An arginine made this site distinctive: a positive charge on a target strand, in a surface built largely from greasy side chains. The target was an ASCH domain-containing protein from Hyphomicrobiales, and the binder was a small helical protein of 81 residues. Structures and binding effects here are all model predictions, not experimental findings.

Target sequence: MKSHSFLIFSIKPKWANMIAQGSKTYELRRRPPPQSAIGNVAFVYATAPSSQITCACRVDGILKDNKEELWHQVGDLTGCTKLEYDEYFRDKDVAYAVELKLLYVPIQNLHRQELKQKFGFTIPQSWRWADELKELIG

Starting binder sequence: NLSKEERLKKAEELAEKAVKEVEKAEEEAAGSGEPPRVDDKEILKEFRKFSLEDKKKVISLLFKVPNETVKAFAYLLALAA

Modelled complex:
């Protein structure tokens, strides 16, 4: 029987919108989720001032490469300019990109205020597993 | 005062409604290149009225459906509970 876990990614509104519109399919991280995250549902939380869940994705892959090679592979699918990319990976030789396959966009987004009414829920700084909801989802 | 069987039936009805909304969104998105846009408003409103036990039942039913978007919707309901 498979686990019913999912992930939450905190993403700035600019890039969260690009994911929801389908123009961004790779999300950059200095510290990515483990390979075991592949196949799991991931929600995108658009950070302040948006402060809401904007879409649901599936984690389809996690790429690791030197940062110049990774840019050649997926740079145009990150929603980043090269300048933004280089700044994000400043002082790094290795870069990671998480492939997010858009599953659906809710008609009415789920705002942070609604999330605070739930047992144990917290908004991650970067990303996390949603383990505190395990009792509800099994 | 609803019986245990009546509560189960209502949970099944809500789960079926959620599946139908996903299927409708998938059908409307077919061939467009756009992601499915699921109308979850009424389902969330109804879901929030359920007891914790009945909410768990709805989510359990949705996780049995072999459709990734339905499973994602179940997670959304869990986030909104």
């Amino acid at each position: 029987m498979k686990s019913h876990s999912f992930l939450i990614f905190s993403i700035k509104p600019k890039w969260a919108n690009m994911i929801a519109q389908g123009s961004k399919t790779y999300e950059l991280r200095r510290r990515p989720p483990p390979q075991s995250a592949i196949g799991n549902v991931a929600f995108v939380y658009a950070t302040a001032p948006s402060s809401q869940i904007t879409c649901a994705c599936r984690v389809d892959g996690i790429l690791k490469d030197n940062k110049e090679e990774l840019w050649h592979q997926v740079g145009d699918l990150t929603g980043c300019t090269k300048l933004e990319y280089d700044e994000y990976f400043r002082d790094k030789d290795v870069a990671y990109a998480v492939e997010l396959k858009l599953l659906y966009v809710p008609i009415q987004n789920l705002h942070r205020q609604e999330l605070k009414q739930k047992f144990g829920f917290t908004i991650p700084q970067s990303w996390r597993w949603a383990d505190e909801l395990k009792e509800l989802i099994g | 005062n609803l019986s245990k069987e009546e509560r189960l039936k209502k949970a099944e009805e809500l789960a079926e409604k959620a599946v139908k909304e996903v299927e409708k969104a998938e059908e409307e998105a077919a061939g467009s290149g756009e992601p499915p846009r699921v109308d979850d408003k009424e389902i969330l409103k109804e879901f929030r009225k359920f007891s914790l036990e009945d909410k768990k039942k709805v989510i359990s039913l949705l996780f049995k459906v072999p459709n990734e978007t339905v499973k994602a919707f179940a997670y959304l309901l869990a986030l909104a509970a």

That arginine was the target's Arg58, and in the starting model the binder's Glu68 formed a salt bridge with it. Glu68 sat on helix 4, the binder's main contact helix, whose Tyr75 and Leu79 reached the target's Phe6 and Phe43. Before the helices, a binder loop from Pro35 to Asp39 ran along the target's Leu102 to Ile107, with backbone hydrogen bonds from Pro36 and Val38. Helix 3 lay against the target's C-terminal end, around Leu136 and Ile137. This starting design was the first baseline.

## Leu79 to Ile

The first mutant carried one replacement on helix 4, Leu79 to Ile, and its predicted binding was essentially unchanged. Leu79 had packed against the target's Phe6, Phe43 and Phe121. Ile79 kept all three and added Ile53, while the binder's Lys56 lost its salt bridge with Glu135. The likely reason is that the two side chains are equally greasy and similar in size. The baseline stayed as it was.

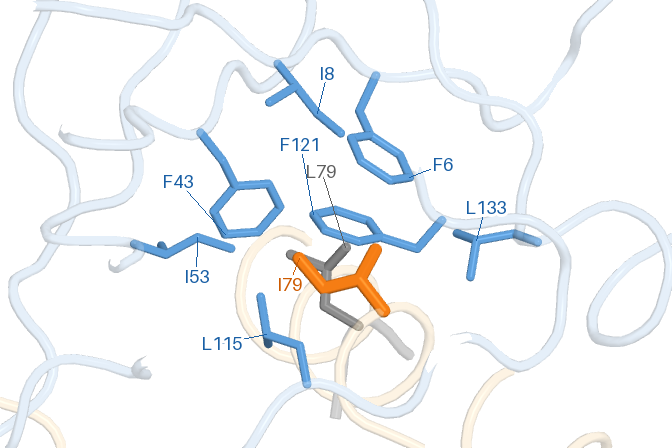
Close-up of Leu79 to Ile, with the old side chain in gray, the new one in orange and target residues including Phe6, Phe43, Ile53 and Phe121 in blue. Each close-up shows one of several predicted models, with close polar atoms joined by dashes; the discussion ignores those that don't recur across predictions.

## Arg37 to Met

Next came Arg37 to Met, in the binder's loop. By the model, this mutant was neither more nor less likely to bind. Arg37 had rested on the target's Val105, and Met37 touched both Val105 and Ile107. The arginine's charge had no partner on the target, which may be why losing it cost nothing. The baseline did not change.

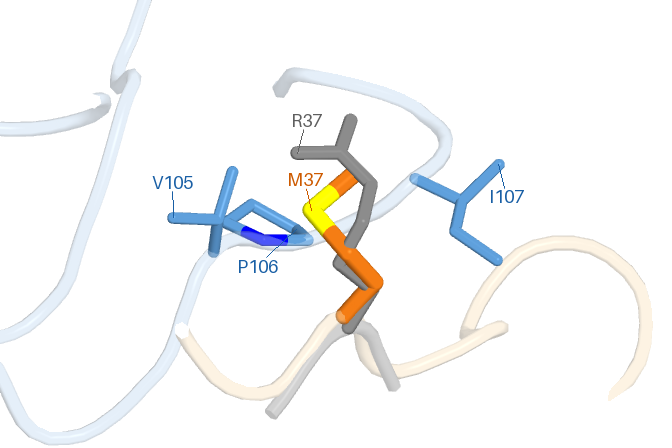
Close-up of Arg37 to Met, with the target's Val105, Pro106 and Ile107.

## Tyr75 to Ser, Leu79 to Val, Ala81 to Gln

Three replacements near the binder's C-terminal end arrived together: Tyr75 to Ser, Leu79 to Val and Ala81 to Gln. The mutant came out far behind in the prediction, and the model could not place it reliably. In the baseline, Tyr75 covered a patch from the target's His4 to Phe43 and hydrogen-bonded to the backbone of Ser5. Serine is too small to cover that patch, a plausible cause, but the three effects cannot be separated. The baseline was kept.

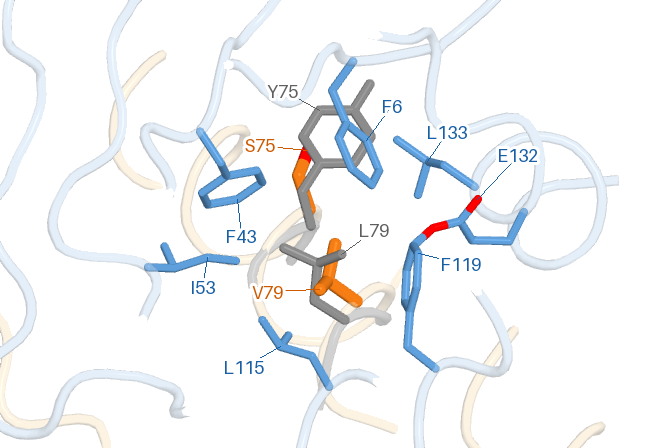
Close-up of Leu79 to Val and Tyr75 to Ser, with target residues including Phe6, Phe43, Ile53 and Leu133.

## Phe73 to Trp

Phe73 to Trp was a lone replacement on helix 4, and the predicted effect was strongly negative. Phe73 had only grazed the target's Tyr104; Trp73 packed against it more fully. Elsewhere, the binder's Arg37 lost Val105 and Lys56 lost Glu135. Those contacts do not explain so large a drop. Tryptophan's extra bulk may have been hard to fit, but that is a guess. The baseline carried on unchanged.

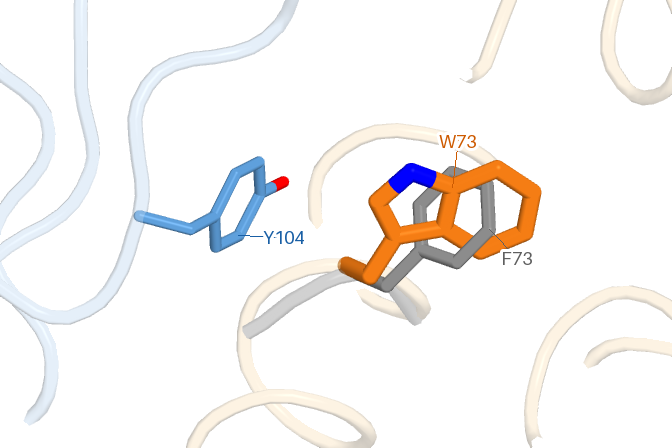
Close-up of Phe73 to Trp, with the target's Tyr104.

## Pro36 to Tyr, Lys56 to Tyr, Ala78 to Gln

This mutant combined Pro36 to Tyr in the loop, Lys56 to Tyr on helix 3 and Ala78 to Gln on helix 4. It was predicted to bind far more weakly, with no trustworthy placement on the target. Pro36 had packed on the target's Tyr104, Lys56 had paired with Glu135, and Ala78 had sat against Ile137. Glutamine puts a polar group beside that greasy isoleucine, a possible problem, though nothing here isolates it. The baseline remained in place.

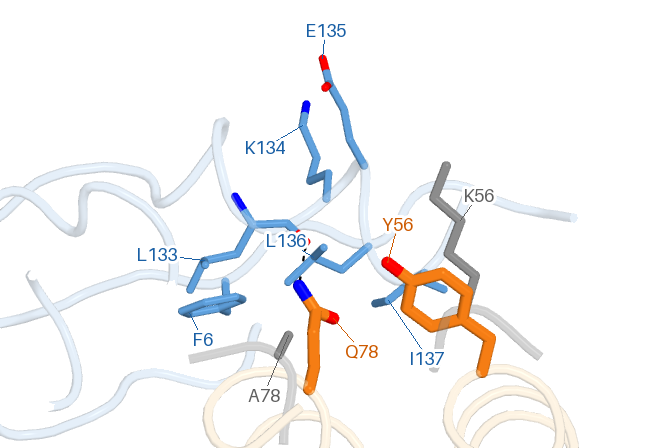
Close-up of Ala78 to Gln and Lys56 to Tyr, with target residues including Glu135, Leu136 and Ile137.

## Glu68 to Met

Glu68 to Met changed the partner of the target's Arg58, and nothing else. By the model, the mutant was much less likely to bind, and its pose could not be trusted. Glu68 had both packed on Arg58 and formed a salt bridge with it. Methionine has no charge to offer, so the arginine was probably left unpaired. The baseline kept its glutamate.

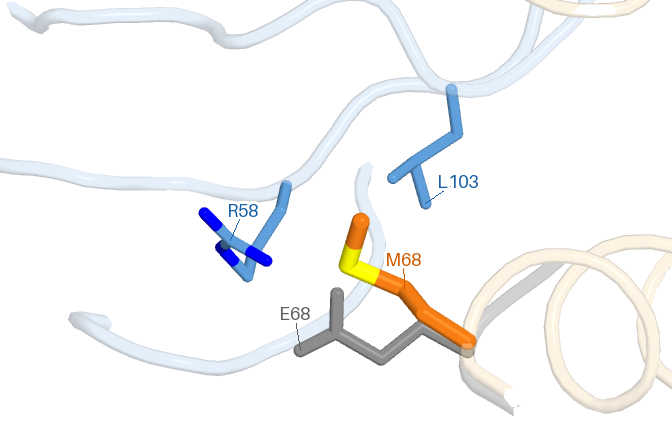
Close-up of Glu68 to Met, the variant laid onto the earlier design's pose, with the target's Arg58 and Leu103.

## Arg48 to Trp, Phe63 to Tyr, Phe73 to Trp

Here Arg48 to Trp on helix 2 joined Phe63 to Tyr on helix 3 and Phe73 to Trp on helix 4. The mutant fell far behind the baseline in the prediction, again without a dependable pose. Arg48 had formed a salt bridge with the target's Glu114, and Phe63 had packed on His4 and Ile137. Trp73 had already come out far behind on its own, so it may be enough to account for the result; the other two remain unjudged. The baseline was not replaced.

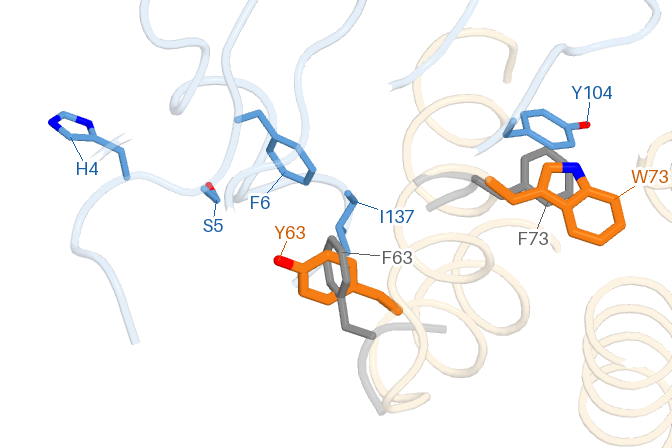
Close-up of Phe63 to Tyr and Phe73 to Trp, with target residues including His4, Phe6, Tyr104 and Ile137.

## Ile59 to Met, Tyr75 to Phe

Two replacements came together, Ile59 to Met on helix 3 and Tyr75 to Phe on helix 4, and the mutant was predicted to bind more tightly. Phe75 kept the target's His4, Ser5, Phe6, Val41 and Phe43, but gave up Ile137 and the hydrogen bond to Ser5. Met59 made only light contact with Leu136, where Ile59 had packed on Leu136 and Ile137. Losing a hydroxyl may suit so greasy a patch, although the pair was never split. Both replacements entered the baseline.

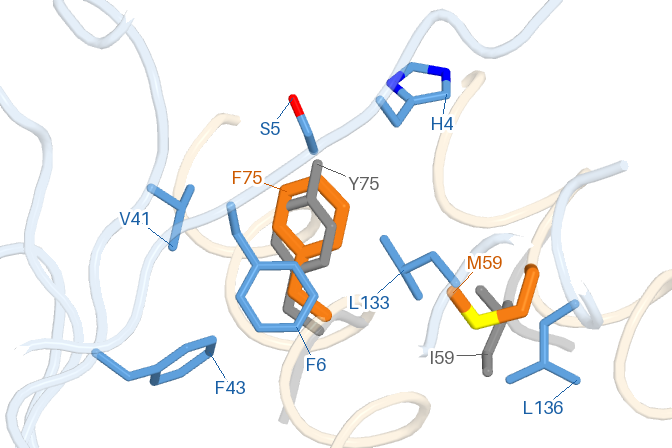
Close-up of Tyr75 to Phe and Ile59 to Met, with target residues including Phe6, Val41, Phe43 and Leu136.

## Asp40 to Asn

At the start of helix 2, Asp40 to Asn came alone, and the predicted effect was positive. Asp40 had brushed the target's Pro106 and Gln108. Asn40 packed on both, and its side chain hydrogen-bonded to the backbone of Ile107 and Gln108. A neutral amide probably suited this stretch of backbone better than a negative charge. Asn40 joined the baseline.

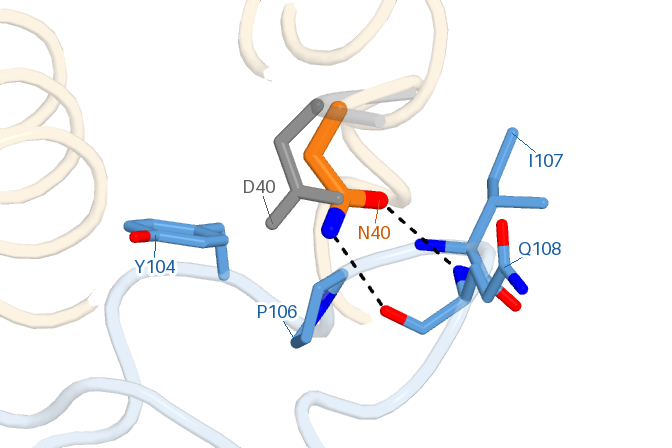
Close-up of Asp40 to Asn, with the target's Tyr104, Pro106, Ile107 and Gln108.

## Lys41 to Glu, Leu79 to Arg

Lys41 to Glu on helix 2 was paired with Leu79 to Arg on helix 4. This mutant was predicted to bind far more weakly, and the model found no reliable pose. Lys41 had packed on the target's Gln108, while Leu79 sat among Phe6, Phe43, Ile53, Leu115, Phe121 and Leu133. A charged arginine is a poor match for such greasy company, but the reversed charge at 41 changed too, so blame stays shared. The baseline held.

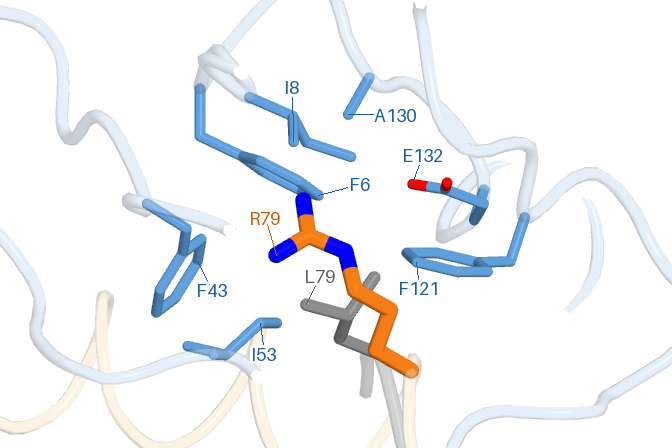
Close-up of Leu79 to Arg, with target residues including Phe6, Phe43, Ile53 and Phe121.

## Pro35 to Met, Ala78 to Glu, Leu79 to Tyr

The replacements were Pro35 to Met in the loop, with Ala78 to Glu and Leu79 to Tyr on helix 4. The mutant came out far behind in the prediction, and its placement was uncertain. Pro35 had packed on the target's Leu102 and Val105, Ala78 on Leu136 and Ile137, and Leu79 in its greasy pocket. Glutamate would bring charge to a greasy patch, a reasonable suspicion that this mixture cannot confirm. The baseline was left alone.

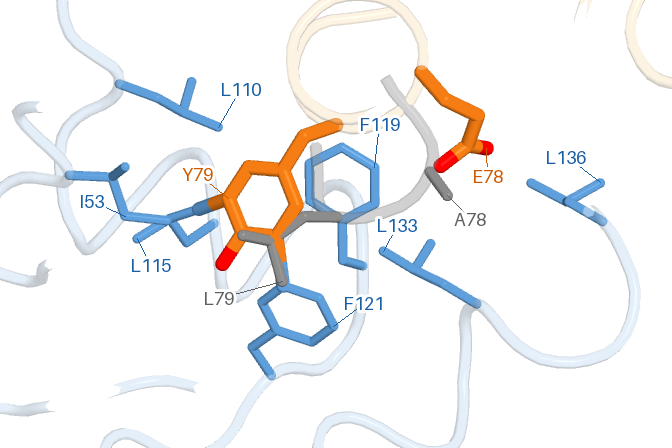
Close-up of Leu79 to Tyr and Ala78 to Glu, with target residues including Ile53, Phe121, Leu133 and Leu136.

## Leu44 to Asp

Leu44 to Asp was a single replacement on helix 2, and by the model this mutant was more likely to bind. Leu44 had only skimmed the target's Leu110, and Asp44 held no steady contact at all. Elsewhere, the backbone of the binder's Ala81 gained a hydrogen bond to Lys118, but Arg48 lost one to the backbone of Glu114. The contacts do not explain the gain. Asp44 went into the baseline.

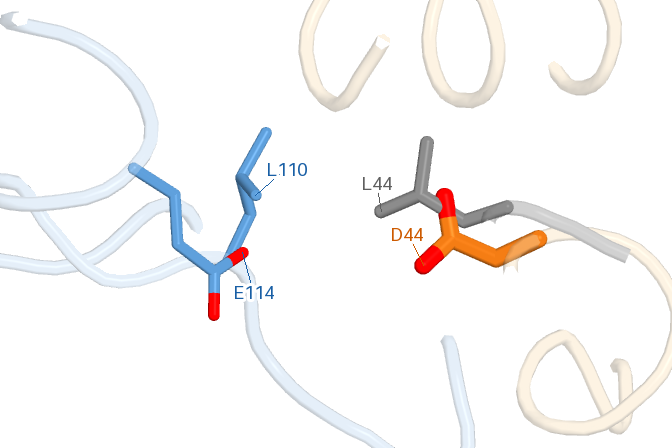
Close-up of Leu44 to Asp, with the target's Leu110 and Glu114.

## Pro35 to Val, Asn40 to Ala, Ala78 to Tyr

This mutant joined Pro35 to Val, Asn40 to Ala and Ala78 to Tyr. The predicted effect was negative, and large. Val35 kept the target's Leu102 but lost Val105. Ala40 gave up the side-chain hydrogen bonds to the backbone of Ile107 and Gln108, while Tyr78 gained packing on Phe119. Alanine cannot replace those hydrogen bonds, which probably hurt, though its share of the loss is unknown. The baseline retained Asn40.

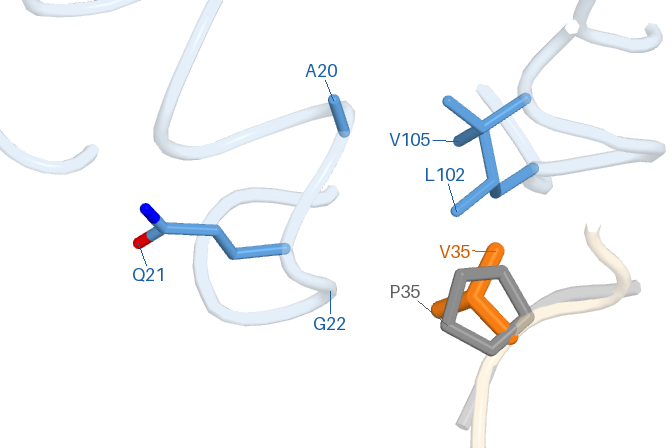
Close-up of Pro35 to Val, with target residues including Ala20, Leu102 and Val105.

## Phe63 to Leu, Thr69 to Ile, Leu76 to Glu

Phe63 to Leu on helix 3 arrived with Thr69 to Ile and Leu76 to Glu on helix 4, and the mutant came out ahead in the prediction. Leu63 kept the target's His4 but lost Ile137. Ile69 held Tyr104 and added Leu103. Glu76 gave up Pro106, kept Phe43 and Leu110, and formed a hydrogen bond to Tyr104. That new polar link may have helped, as may the greasier Ile69; the trio was not separated. All three passed into the baseline.

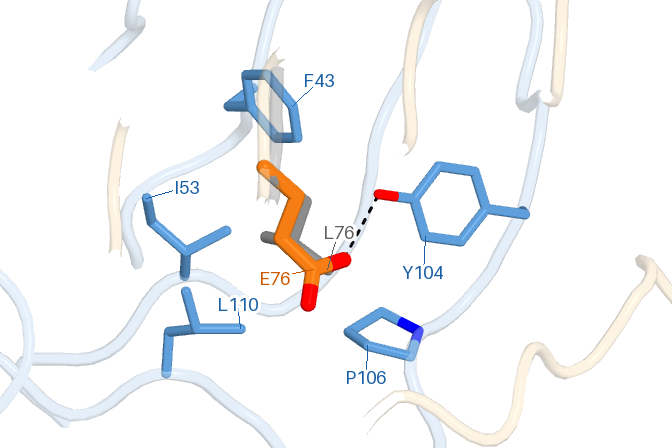
Close-up of Leu76 to Glu, with target residues including Phe43, Tyr104, Pro106 and Leu110.

## Phe73 to Tyr, Phe75 to Ala

On helix 4, Phe73 to Tyr was combined with Phe75 to Ala. The mutant was predicted to bind far more weakly, and the binder settled in a different pose. Tyr73 now met the target's Gln125 instead of Tyr104, and Ala75 met Thr122 instead of the patch around Phe6 and Phe43. Alanine is too small to fill phenylalanine's place, a likely contributor, but Tyr73 was never tested alone. The baseline kept both phenylalanines.

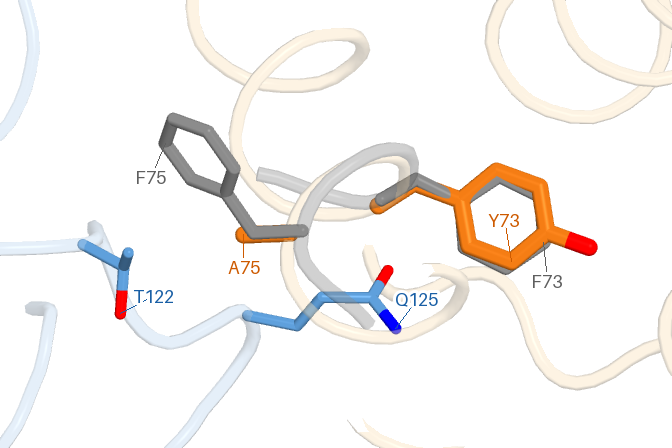
Close-up of Phe75 to Ala and Phe73 to Tyr, the old binder laid onto the new pose, with the target's Thr122 and Gln125.

## Ala80 to Leu

Ala80 to Leu enlarged a side chain near the end of helix 4, and predicted binding stayed level. Leu80 packed on the target's Leu110 and Glu114, which Ala80 had barely reached. Meanwhile, the binder's Ala78 lost Leu136 and Ile137. Gains and losses may have cancelled out. The baseline was unaltered.

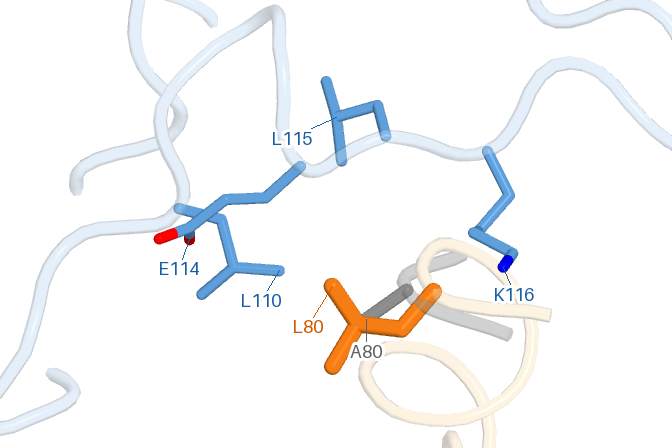
Close-up of Ala80 to Leu, with the target's Leu110, Glu114, Leu115 and Lys116.

## Lys41 to Asn

With Lys41 to Asn on helix 2, the model saw no meaningful difference in binding. Asn41 packed on the target's Gln108, where Lys41 had made slight contact. One modest polar contact had probably replaced another. The baseline again stood.

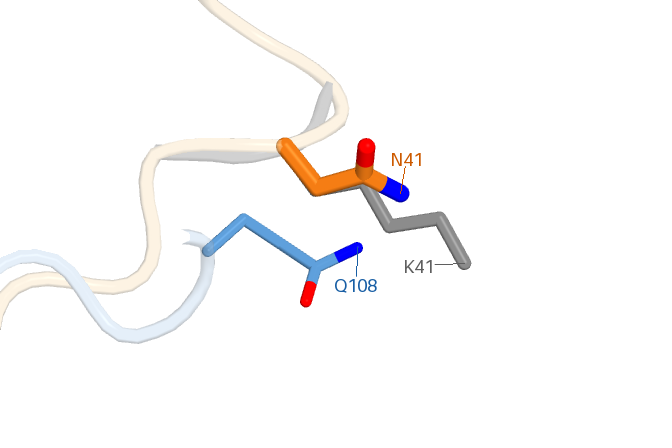
Close-up of Lys41 to Asn, with the target's Gln108.

## The overall best

The best design was therefore the baseline carrying Asn40, Asp44, Met59, Leu63, Ile69, Phe75 and Glu76. It was predicted to bind far more tightly than the starting design.

Final binder sequence: NLSKEERLKKAEELAEKAVKEVEKAEEEAAGSGEPPRVDNKEIDKEFRKFSLEDKKKVMSLLLKVPNEIVKAFAFELALAA

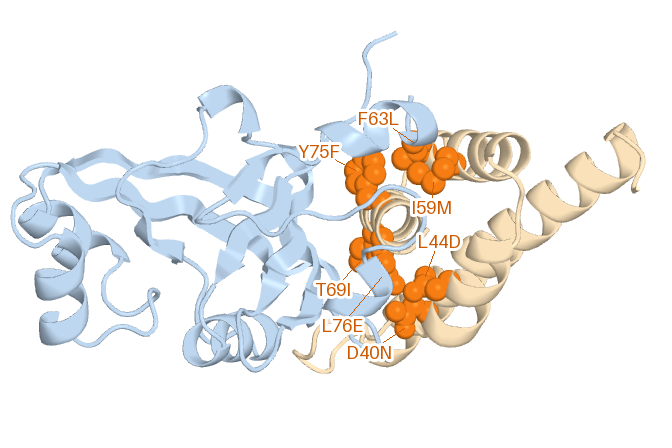
The whole final complex, with the target in pale blue, the binder in pale orange and the side chains that differ from the start as orange spheres.

## What this target wants from a binder

The clearest preference in the predictions was for a negative charge facing the target's Arg58: Glu68 supplied it, and methionine fared far worse. Next came a neutral, hydrogen-bonding side chain at 40, where asparagine reached the backbone around Ile107 and Gln108.

The greasy patch around Phe6 and Phe43 favored a large aromatic at 75 and leucine or isoleucine at 79. Serine or alanine at 75, and valine, arginine or tyrosine at 79, appeared only in mutants that fell far behind, always with other replacements. Phenylalanine is the safer choice at 73, since tryptophan failed there alone in the prediction. Ala78 is best kept small, though that advice also rests on combinations.

Near Tyr104, the model favored greasy Ile69 together with polar Glu76, but they arrived alongside Leu63. Asp44 helped for reasons the contacts do not show. In the loop, Pro35 is worth keeping, with some doubt, as are the backbone hydrogen bonds of Pro36 and Val38 with the target's strand end. Positions 37, 41 and 80 each tolerated a replacement, so they offer freedom more than gain.